# Nanobody design against a Bacillales HPr protein

An isoleucine on one of the target's helices offers a branched, greasy side chain to any binder that approaches it, with a serine and a histidine as polar neighbors. The target is an HPr family phosphocarrier protein from Bacillales, and the binder is a nanobody (VHH). All structures and binding effects described here are computed predictions, and none has been measured.

Target sequence: MNKTYTIPFSEGLHARPASQFVQLVQDFDGHVQIDKEGKRINGKSVIHIMTLGAKKGDQLTIALTGEETAEAELFARLDDFFSA

Starting nanobody: QVQLQESGGGLVQAGGSLRLSCAASGSLFSINVMGWYRQAPGKQRELVAAIDSGGDTEYANSVKGRFTISRDNAANTVYLQMNSLKPEDTAVYYCNVMDISRSGDITNYWGQGTQVTVSS

Predicted structure:
Amino acid sequence: MNKTYTIPFSEGLHARPASQFVQLVQDFDGHVQIDKEGKRINGKSVIHIMTLGAKKGDQLTIALTGEETAEAELFARLDDFFSA
Amino acid sequence: QVQLQESGGGLVQAGGSLRLSCAASGSLFSINVMGWYRQAPGKQRELVAAIDSGGDTEYANSVKGRFTISRDNAANTVYLQMNSLKPEDTAVYYCNVMDISRSGDITNYWGQGTQVTVSS
């Protein structure tokens, strides 16, 4: 299952927003992929998130691969995280 | 408080190898990044290599293929294997740990630095 988000943070997905994102997804029992303009990275890797170069207004597609209920729960938390 | 202790620097001839080690004392959160930066005289400190707690890495282009970063999570220790050393690699090498709390707060710890000198 996947969803597309627009980055609302003035810092982009860097520094504190990047670290908060990793904390949200760290314990998800499954795979987390972030796609930005065809560049695909591991969403649990704080290094790769910080080097992605994602800025305010960029669109990210987040793909979750795991148990269906766990995916829905994590997407609900991601909806709140990106609603800033 | 986390304190970092680097070791393994020194003088080596061009083409030689060195292995740097950095041990973190104290407790780290489960999500952290360990890495190495370097600073040559008159230059800005630059990233050399970093490795996160999950094992993903990043390297400066100037060291790719020559340097390898690794870590021992049980010992909270990061290593930098430096092969095919060049005079341009001469710098003070600093260990860095970026520790990330459960709330997402970032704390950076720095070592005191270890000199690496590569003679031609």

Residues are numbered sequentially along each chain, not by an antibody scheme. The site spans two mostly helical stretches of the target, Ala15 to Asp27 and Asn42 to Thr51. In the starting model, the binder's CDR3 lies along the first and its CDR2 along the second. In CDR1, Ile31 meets the target's Val22, Gln23 and Gln26, while Val33 rests against that isoleucine, Ile47.

Each design mutates the parent sequence, meaning the best one so far, and is compared with it.

## Design 1: T57V

T57V in CDR2 leaves predicted affinity about the same. Valine keeps threonine's branched shape but replaces its hydroxyl with a methyl, and both residues only graze the target's His48. The hydroxyl appears to contribute little, and the parent sequence stays as it is.

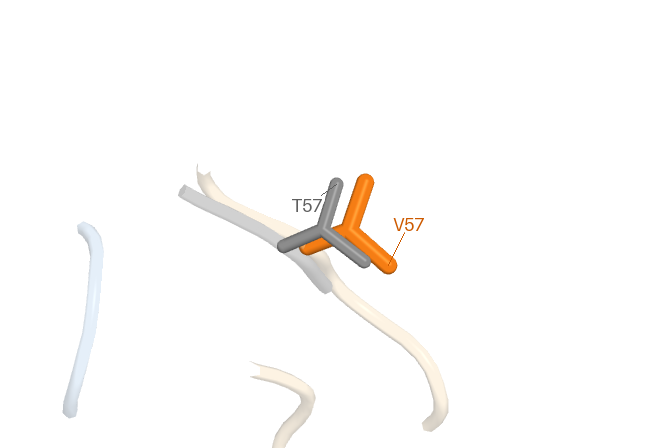
T57V, with no target residue near enough to draw; in the close-ups, old side chains are gray, new ones orange and target residues blue. Throughout, dashed lines are the polar contacts of just the one model drawn; the description keeps to bonds found in a majority of the models.

## Design 2: S101N/G104K

With S101N/G104K in CDR3, the predicted effect is strongly negative, and the pair is dropped. In the parent, the backbones of Ser101 and Gly104 hydrogen-bond to the target's Gln23 and Ser19, respectively. The variant cannot be placed reliably on the target. A loop that binds through its backbone may have little room for larger side chains, particularly in place of glycine, but either mutation could be responsible.

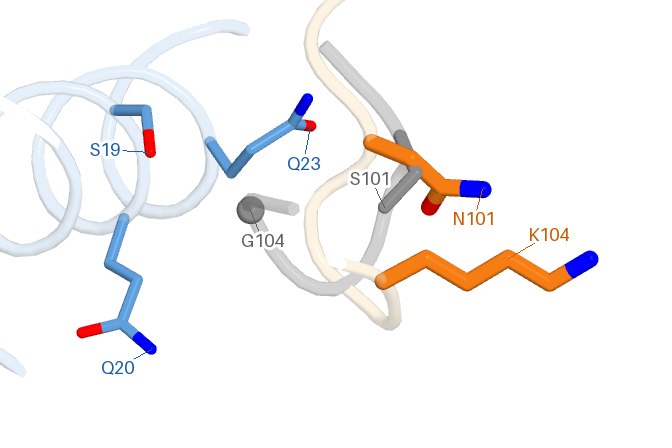
S101N and G104K laid onto the parent's pose, with target Ser19, Gln20 and Gln23.

## Design 3: D52W/M98W

D52W/M98W is predicted to bind far more weakly and is set aside. The binder's Asp52, in CDR2, hydrogen-bonds to target Ser45 and touches Ile47, while Met98 in CDR3 lies against target Met50. With tryptophan at both positions, no dependable model of the complex emerges. The large rings could crowd the interface, and the one at 52 also removes a hydrogen-bond acceptor suited to a serine hydroxyl.

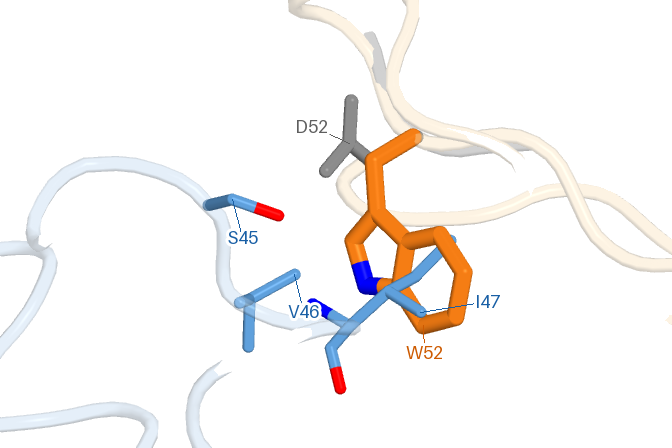
D52W laid onto the parent's pose, with target Ser45, Val46 and Ile47.

## Design 4: D56N/E58L

Predicted affinity rises with D56N/E58L in CDR2, and this becomes the parent sequence. Glu58 hardly reaches the target's Ile47, whereas Leu58 makes contact with both Ile47 and Thr51. Asn56 stays against target Ser45 and His48 but lacks the aspartate's hydrogen bond to Ser45. Elsewhere, the binder's Met98 loses touch with target Met50.

Replacing a carboxylate with a hydrocarbon beside a nonpolar patch is a plausible source of the gain. However, both mutations remove a negative charge, and their contributions cannot be separated.

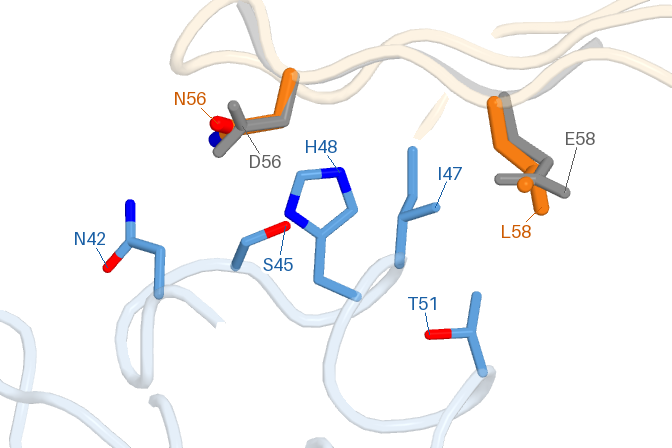
D56N and E58L, with target Asn42, Ser45, Ile47, His48 and Thr51.

## Design 5: D52N/L58I

D52N/L58I, also in CDR2, ranks far worse in the predictions and is not kept. The parent's Asp52 hydrogen-bonds to target Ser45, and its Leu58 covers Ile47 and Thr51. Although both mutations look conservative, the variant's position on the target is uncertain. Asparagine is a weaker acceptor than aspartate, and isoleucine branches closer to the backbone than leucine, so either charge or shape could matter.

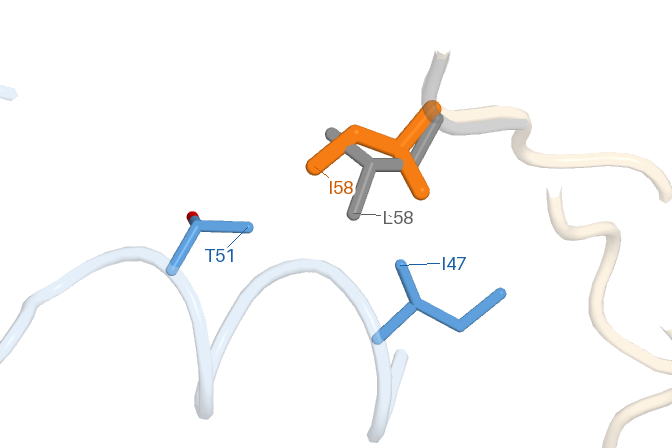
L58I laid onto the parent's pose, with target Ile47 and Thr51.

## Design 6: I31Y/R102Q/D105Y

I31Y/R102Q/D105Y is predicted to bind more tightly, and all three mutations carry forward. In CDR1, Ile31 touches the target's Val22, Gln23 and Gln26. Tyr31 instead lies against Val22 and Val46 and hydrogen-bonds to the Val46 backbone, linking the two stretches of the site. In CDR3, Gln102 is as peripheral as the arginine it replaces, and Tyr105 only brushes target Arg16, giving up the salt bridge made by Asp105.

Other binder residues adjust. Ile100 gains packing and backbone hydrogen bonding with target Gln23, and Ala50 meets target Ile47 as Asp52 and Leu58 lose contact with it. The contacts suggest Tyr31 as the source of the gain, but this design alone cannot establish that.

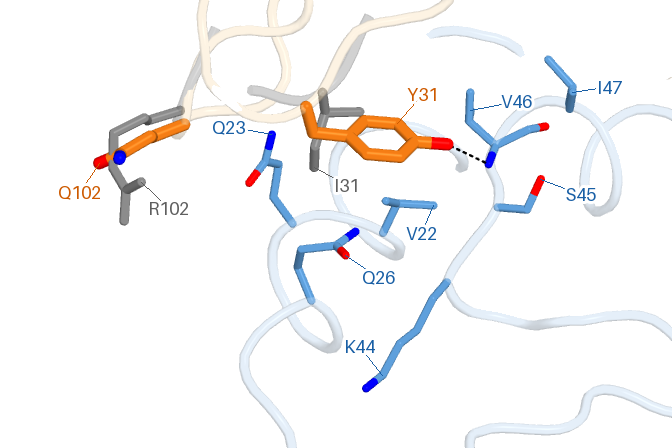
I31Y and R102Q, with target Val22, Gln23, Gln26 and Lys44 through Ile47.

## Design 7: Y31L

For Y31L in CDR1, the predicted effect is negative, so tyrosine stays. Leucine touches the target's Val22 and Gln23 but loses both the packing and the backbone hydrogen bond at Val46. The contacts that the binder's Ala50 and Ile100 gained in design 6 also disappear. This single mutation shows that Tyr31 matters in the model, probably because its reach and hydroxyl help seat the neighboring loops.

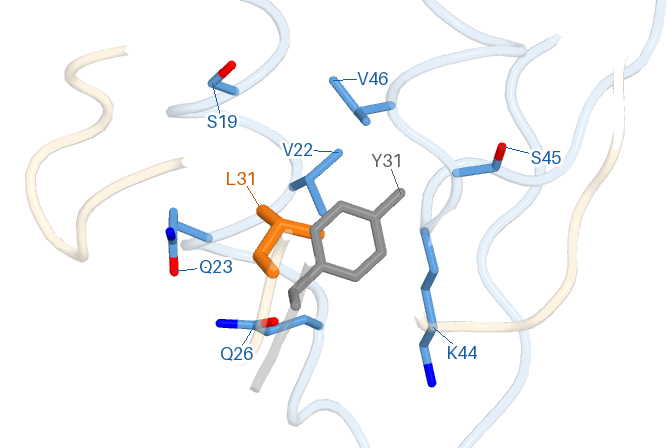
Y31L, with target Ser19, Val22, Gln23, Gln26 and Lys44 through Val46.

## Design 8: Y31I/N56Y

Predicted affinity falls with Y31I/N56Y, and the parent sequence is retained. Ile31 touches the target's Val22, Gln23 and Val46, but its side chain cannot hydrogen-bond to the Val46 backbone. In the current parent, CDR2's Asn56 hydrogen-bonds to target Asn42 and lies against Ser45 and His48. Tyr56 keeps these interactions and adds packing with Asn42 and Lys44.

The binder's Ala50 and Ile100 again lose their recent gains, while Asp52 and Leu58 return to target Ile47. Broader contact evidently does not ensure a better prediction, though the cost could lie with either mutation.

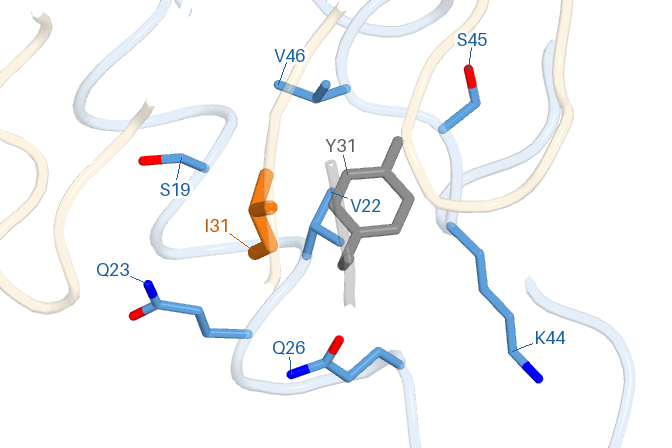
Y31I, with target Ser19, Val22, Gln23, Gln26 and Lys44 through Val46.

## Design 9: L58F

L58F in CDR2 is predicted to bind much more weakly, and leucine is kept. The parent's Leu58 rests on target Thr51, whereas Phe58 meets Ile47 instead, and the binder's Asp52 also regains contact with Ile47. These small shifts do not explain so large a drop. A rigid ring may fit this spot poorly, which would make shape as important as hydrophobicity.

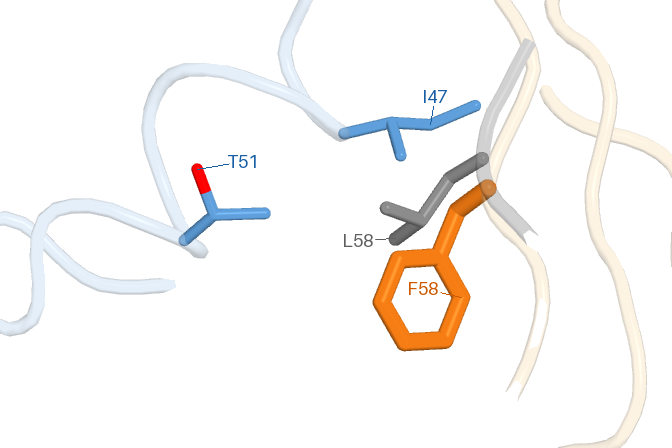
L58F, with target Ile47 and Thr51.

## Design 10: I100L/S101F/Y105R

The CDR3 mutations I100L/S101F/Y105R lower predicted affinity sharply and go no further. The parent's Ile100 nestles among target Ser19, Gln23 and Val46, and the backbones of Ile100 and Ser101 both hydrogen-bond to Gln23. Tyr105 makes only glancing contact with target Arg16.

The variant has no trustworthy modelled complex. New shapes at 100 and 101 could disturb the loop's backbone, and Arg105 could bring a positive charge near Arg16, but none of these effects is isolated.

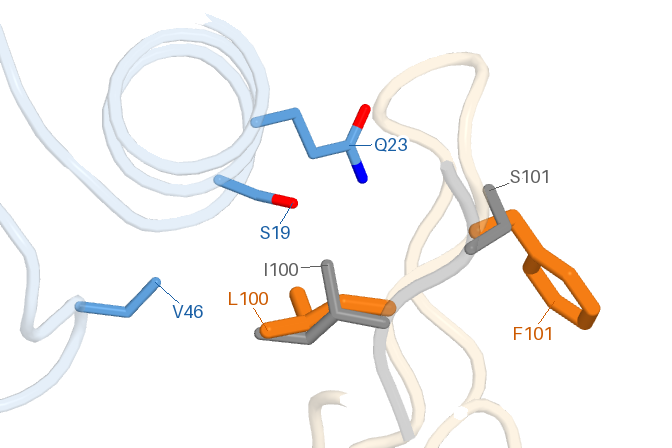
I100L and S101F, with target Ser19, Gln23 and Val46.

## Design 11: Y31L/V33I

Y31L/V33I in CDR1 ranks worse in the predictions and is discarded. Ile33 preserves valine's contact with target Ile47 and, being one carbon longer, also reaches Val46. Leu31 again touches Val22 and Gln23 without bonding to the Val46 backbone, and the binder's Ala50, Asp52, Leu58 and Ile100 shift as in design 8. Y31L is unfavorable alone, so the result says little against Ile33, except that its extra reach does not make up for the tyrosine.

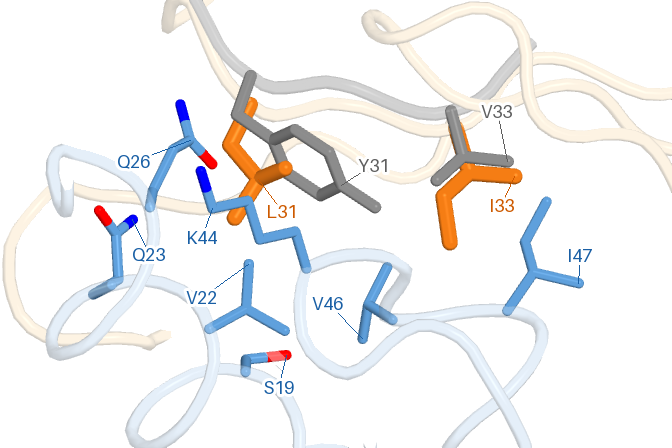
Y31L and V33I, with target Ser19, Val22, Gln23, Gln26, Lys44, Val46 and Ile47.

## Design 12: N56Y

N56Y by itself has a negative predicted effect, leaving the parent sequence unchanged. Like asparagine, this CDR2 tyrosine hydrogen-bonds to target Asn42 and touches Ser45. It adds packing with Asn42 but loses His48. Since Tyr56 does touch His48 in design 8, that loss may not be the whole explanation. A compact amide seems to suit this polar patch better than a bulky ring.

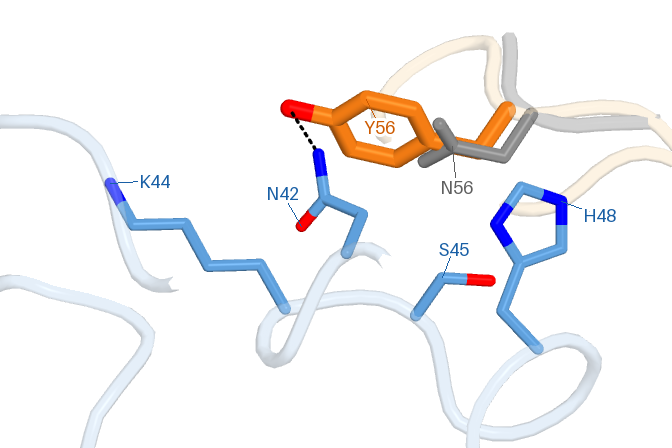
N56Y, with target Asn42, Lys44, Ser45 and His48.

## Design 13: Y31R

With Y31R in CDR1, predicted affinity falls steeply, and the mutation is not adopted. The parent's tyrosine covers target Val22 and Val46 and bonds to the Val46 backbone, while the arginine variant settles into no reliable arrangement. Arginine is long and can donate hydrogen bonds, but its charged, flexible side chain is probably a poor match for two valines.

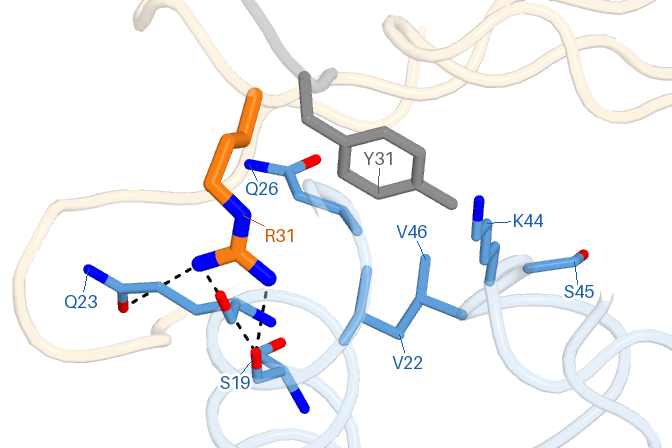
Y31R, with target Ser19, Val22, Gln23, Gln26 and Lys44 through Val46.

## Design 14: I51L/I100E/Y105M

I51L/I100E/Y105M is predicted to bind far more weakly, so the parent sequence stands. Ile51 in CDR2 and Tyr105 in CDR3 only skim the target's Ile47 and Arg16, respectively, whereas Ile100 is closely engaged with Ser19, Gln23 and Val46. The variant's placement is too uncertain to give contacts. Burying a glutamate against Val46 is the likeliest problem, though the other mutations may contribute.

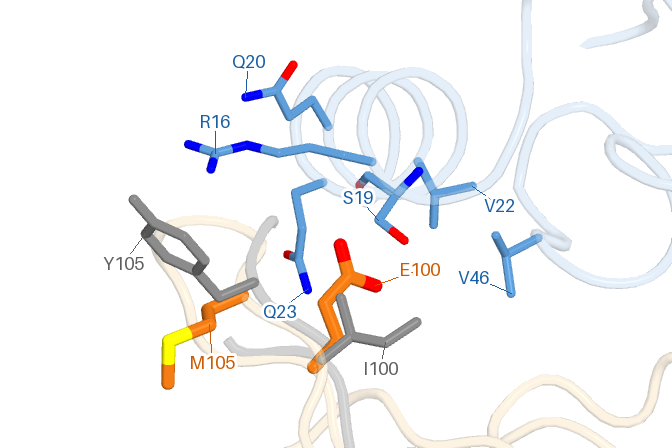
I100E and Y105M laid onto the parent's pose, with target Arg16, Ser19, Gln20, Val22, Gln23 and Val46.

## Design 15: Q102R

The predicted effect of Q102R in CDR3 is positive, and this design becomes the parent sequence. Gln102 scarcely contacts target Gln23, while the longer, positively charged arginine forms a salt bridge with target Asp27, the likely source of the gain.

This restores the starting residue, which makes no such bridge in the starting model. The intervening mutations may have positioned the loop to allow it. The result also suggests that design 6 improves in spite of R102Q.

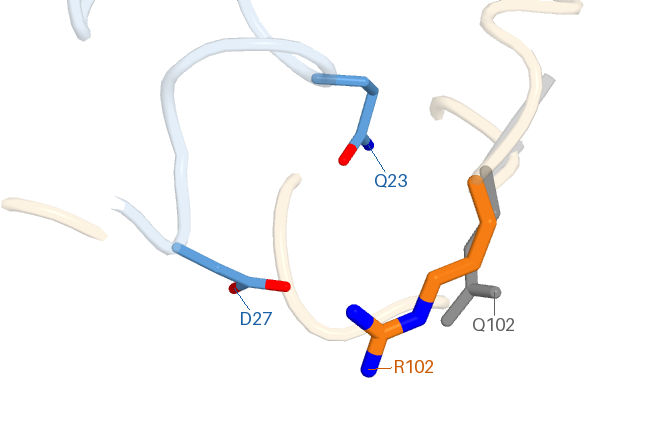
Q102R, with target Gln23 and Asp27.

## Design 16: N56I/I100K/S103I

N56I/I100K/S103I lowers predicted affinity and is not carried forward. The nanobody also sits differently on the target. In CDR2, Ile56 touches target Ile47 and His48, losing asparagine's interactions with Asn42 and Ser45. In CDR3, Lys100 hydrogen-bonds to target Gln26 and the Lys44 backbone, abandoning Ser19, Gln23 and Val46. Position 103 stays marginal, moving from near target Gln20 to near Gln26 and Asp27.

Swapping polar and nonpolar character at 56 and 100 may undo the original fit, but the changed orientation prevents assigning the loss to one mutation.

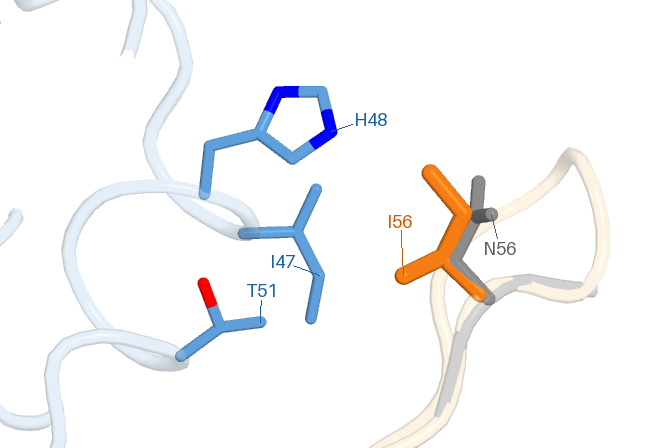
N56I, with the parent binder laid onto the new pose, beside target Ile47, His48 and Thr51.

## Design 17: Y31F/N56G

Y31F/N56G ranks far worse in the predictions and is dropped, with no credible binding geometry. In the parent, Tyr31 touches target Val22, Gln26 and Val46 and bonds to the Val46 backbone. Phenylalanine retains the ring but lacks the hydroxyl. Glycine at 56 removes the side chain that meets target Asn42, Ser45 and His48, and may loosen CDR2. Both mutations remove a hydrogen-bonding group, so the result does not isolate the tyrosine hydroxyl.

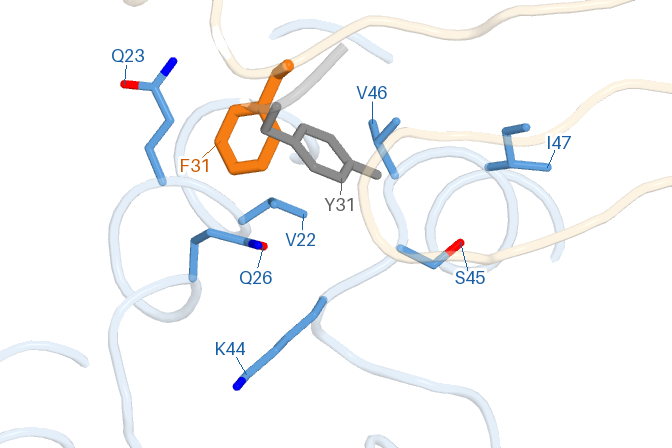
Y31F, with target Val22, Gln23, Gln26 and Lys44 through Ile47.

## The best design and what the target favors

Design 15 is the best overall, differing from the start by I31Y/D56N/E58L/D105Y. It is predicted to bind far more tightly than the starting nanobody, and its modelled interface is moderately confident.

Final nanobody: QVQLQESGGGLVQAGGSLRLSCAASGSLFSYNVMGWYRQAPGKQRELVAAIDSGGNTLYANSVKGRFTISRDNAANTVYLQMNSLKPEDTAVYYCNVMDISRSGYITNYWGQGTQVTVSS

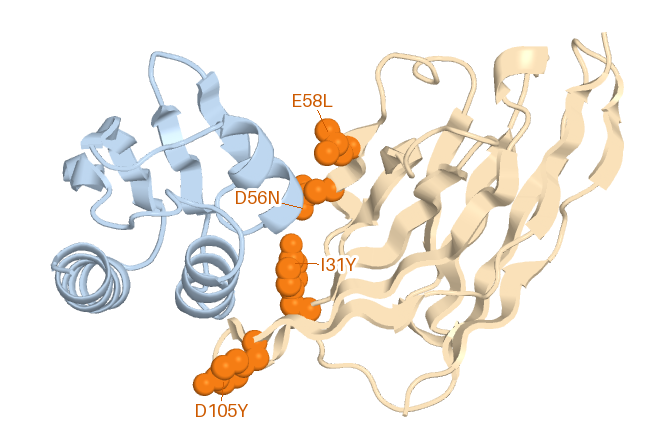
The final complex, with the target pale blue, the binder pale orange and side chains that differ from the start as orange spheres.

The predictions favor tyrosine at binder position 31, where a ring covers target Val22 and Val46 and a hydrogen bond reaches the Val46 backbone. Leucine and arginine each fare worse there. Arginine is preferred over glutamine at 102, where it pairs with target Asp27.

Around target Ile47 and Thr51, the best model uses modest aliphatic side chains: the binder's Val33, Ala50 and Leu58. The adjacent polar patch takes compact polar partners, with Asp52 bonding to target Ser45, Asn56 to Asn42, and the Thr57 backbone to His48.

In CDR3, the predictions favor keeping Ile100, Ser101 and Gly104, whose backbones bond to target Gln23 and Ser19, although the evidence comes only from combined mutations, as it does for Asp52. Ile106 covers target Ala15 and Ser19 but is untested, and the value of Tyr105 is unresolved.

The changes to avoid, on these predictions, are replacing Tyr31, placing aromatic rings at 56 or 58 and, less certainly, introducing charge at 100 or bulk at 52, 101 or 104.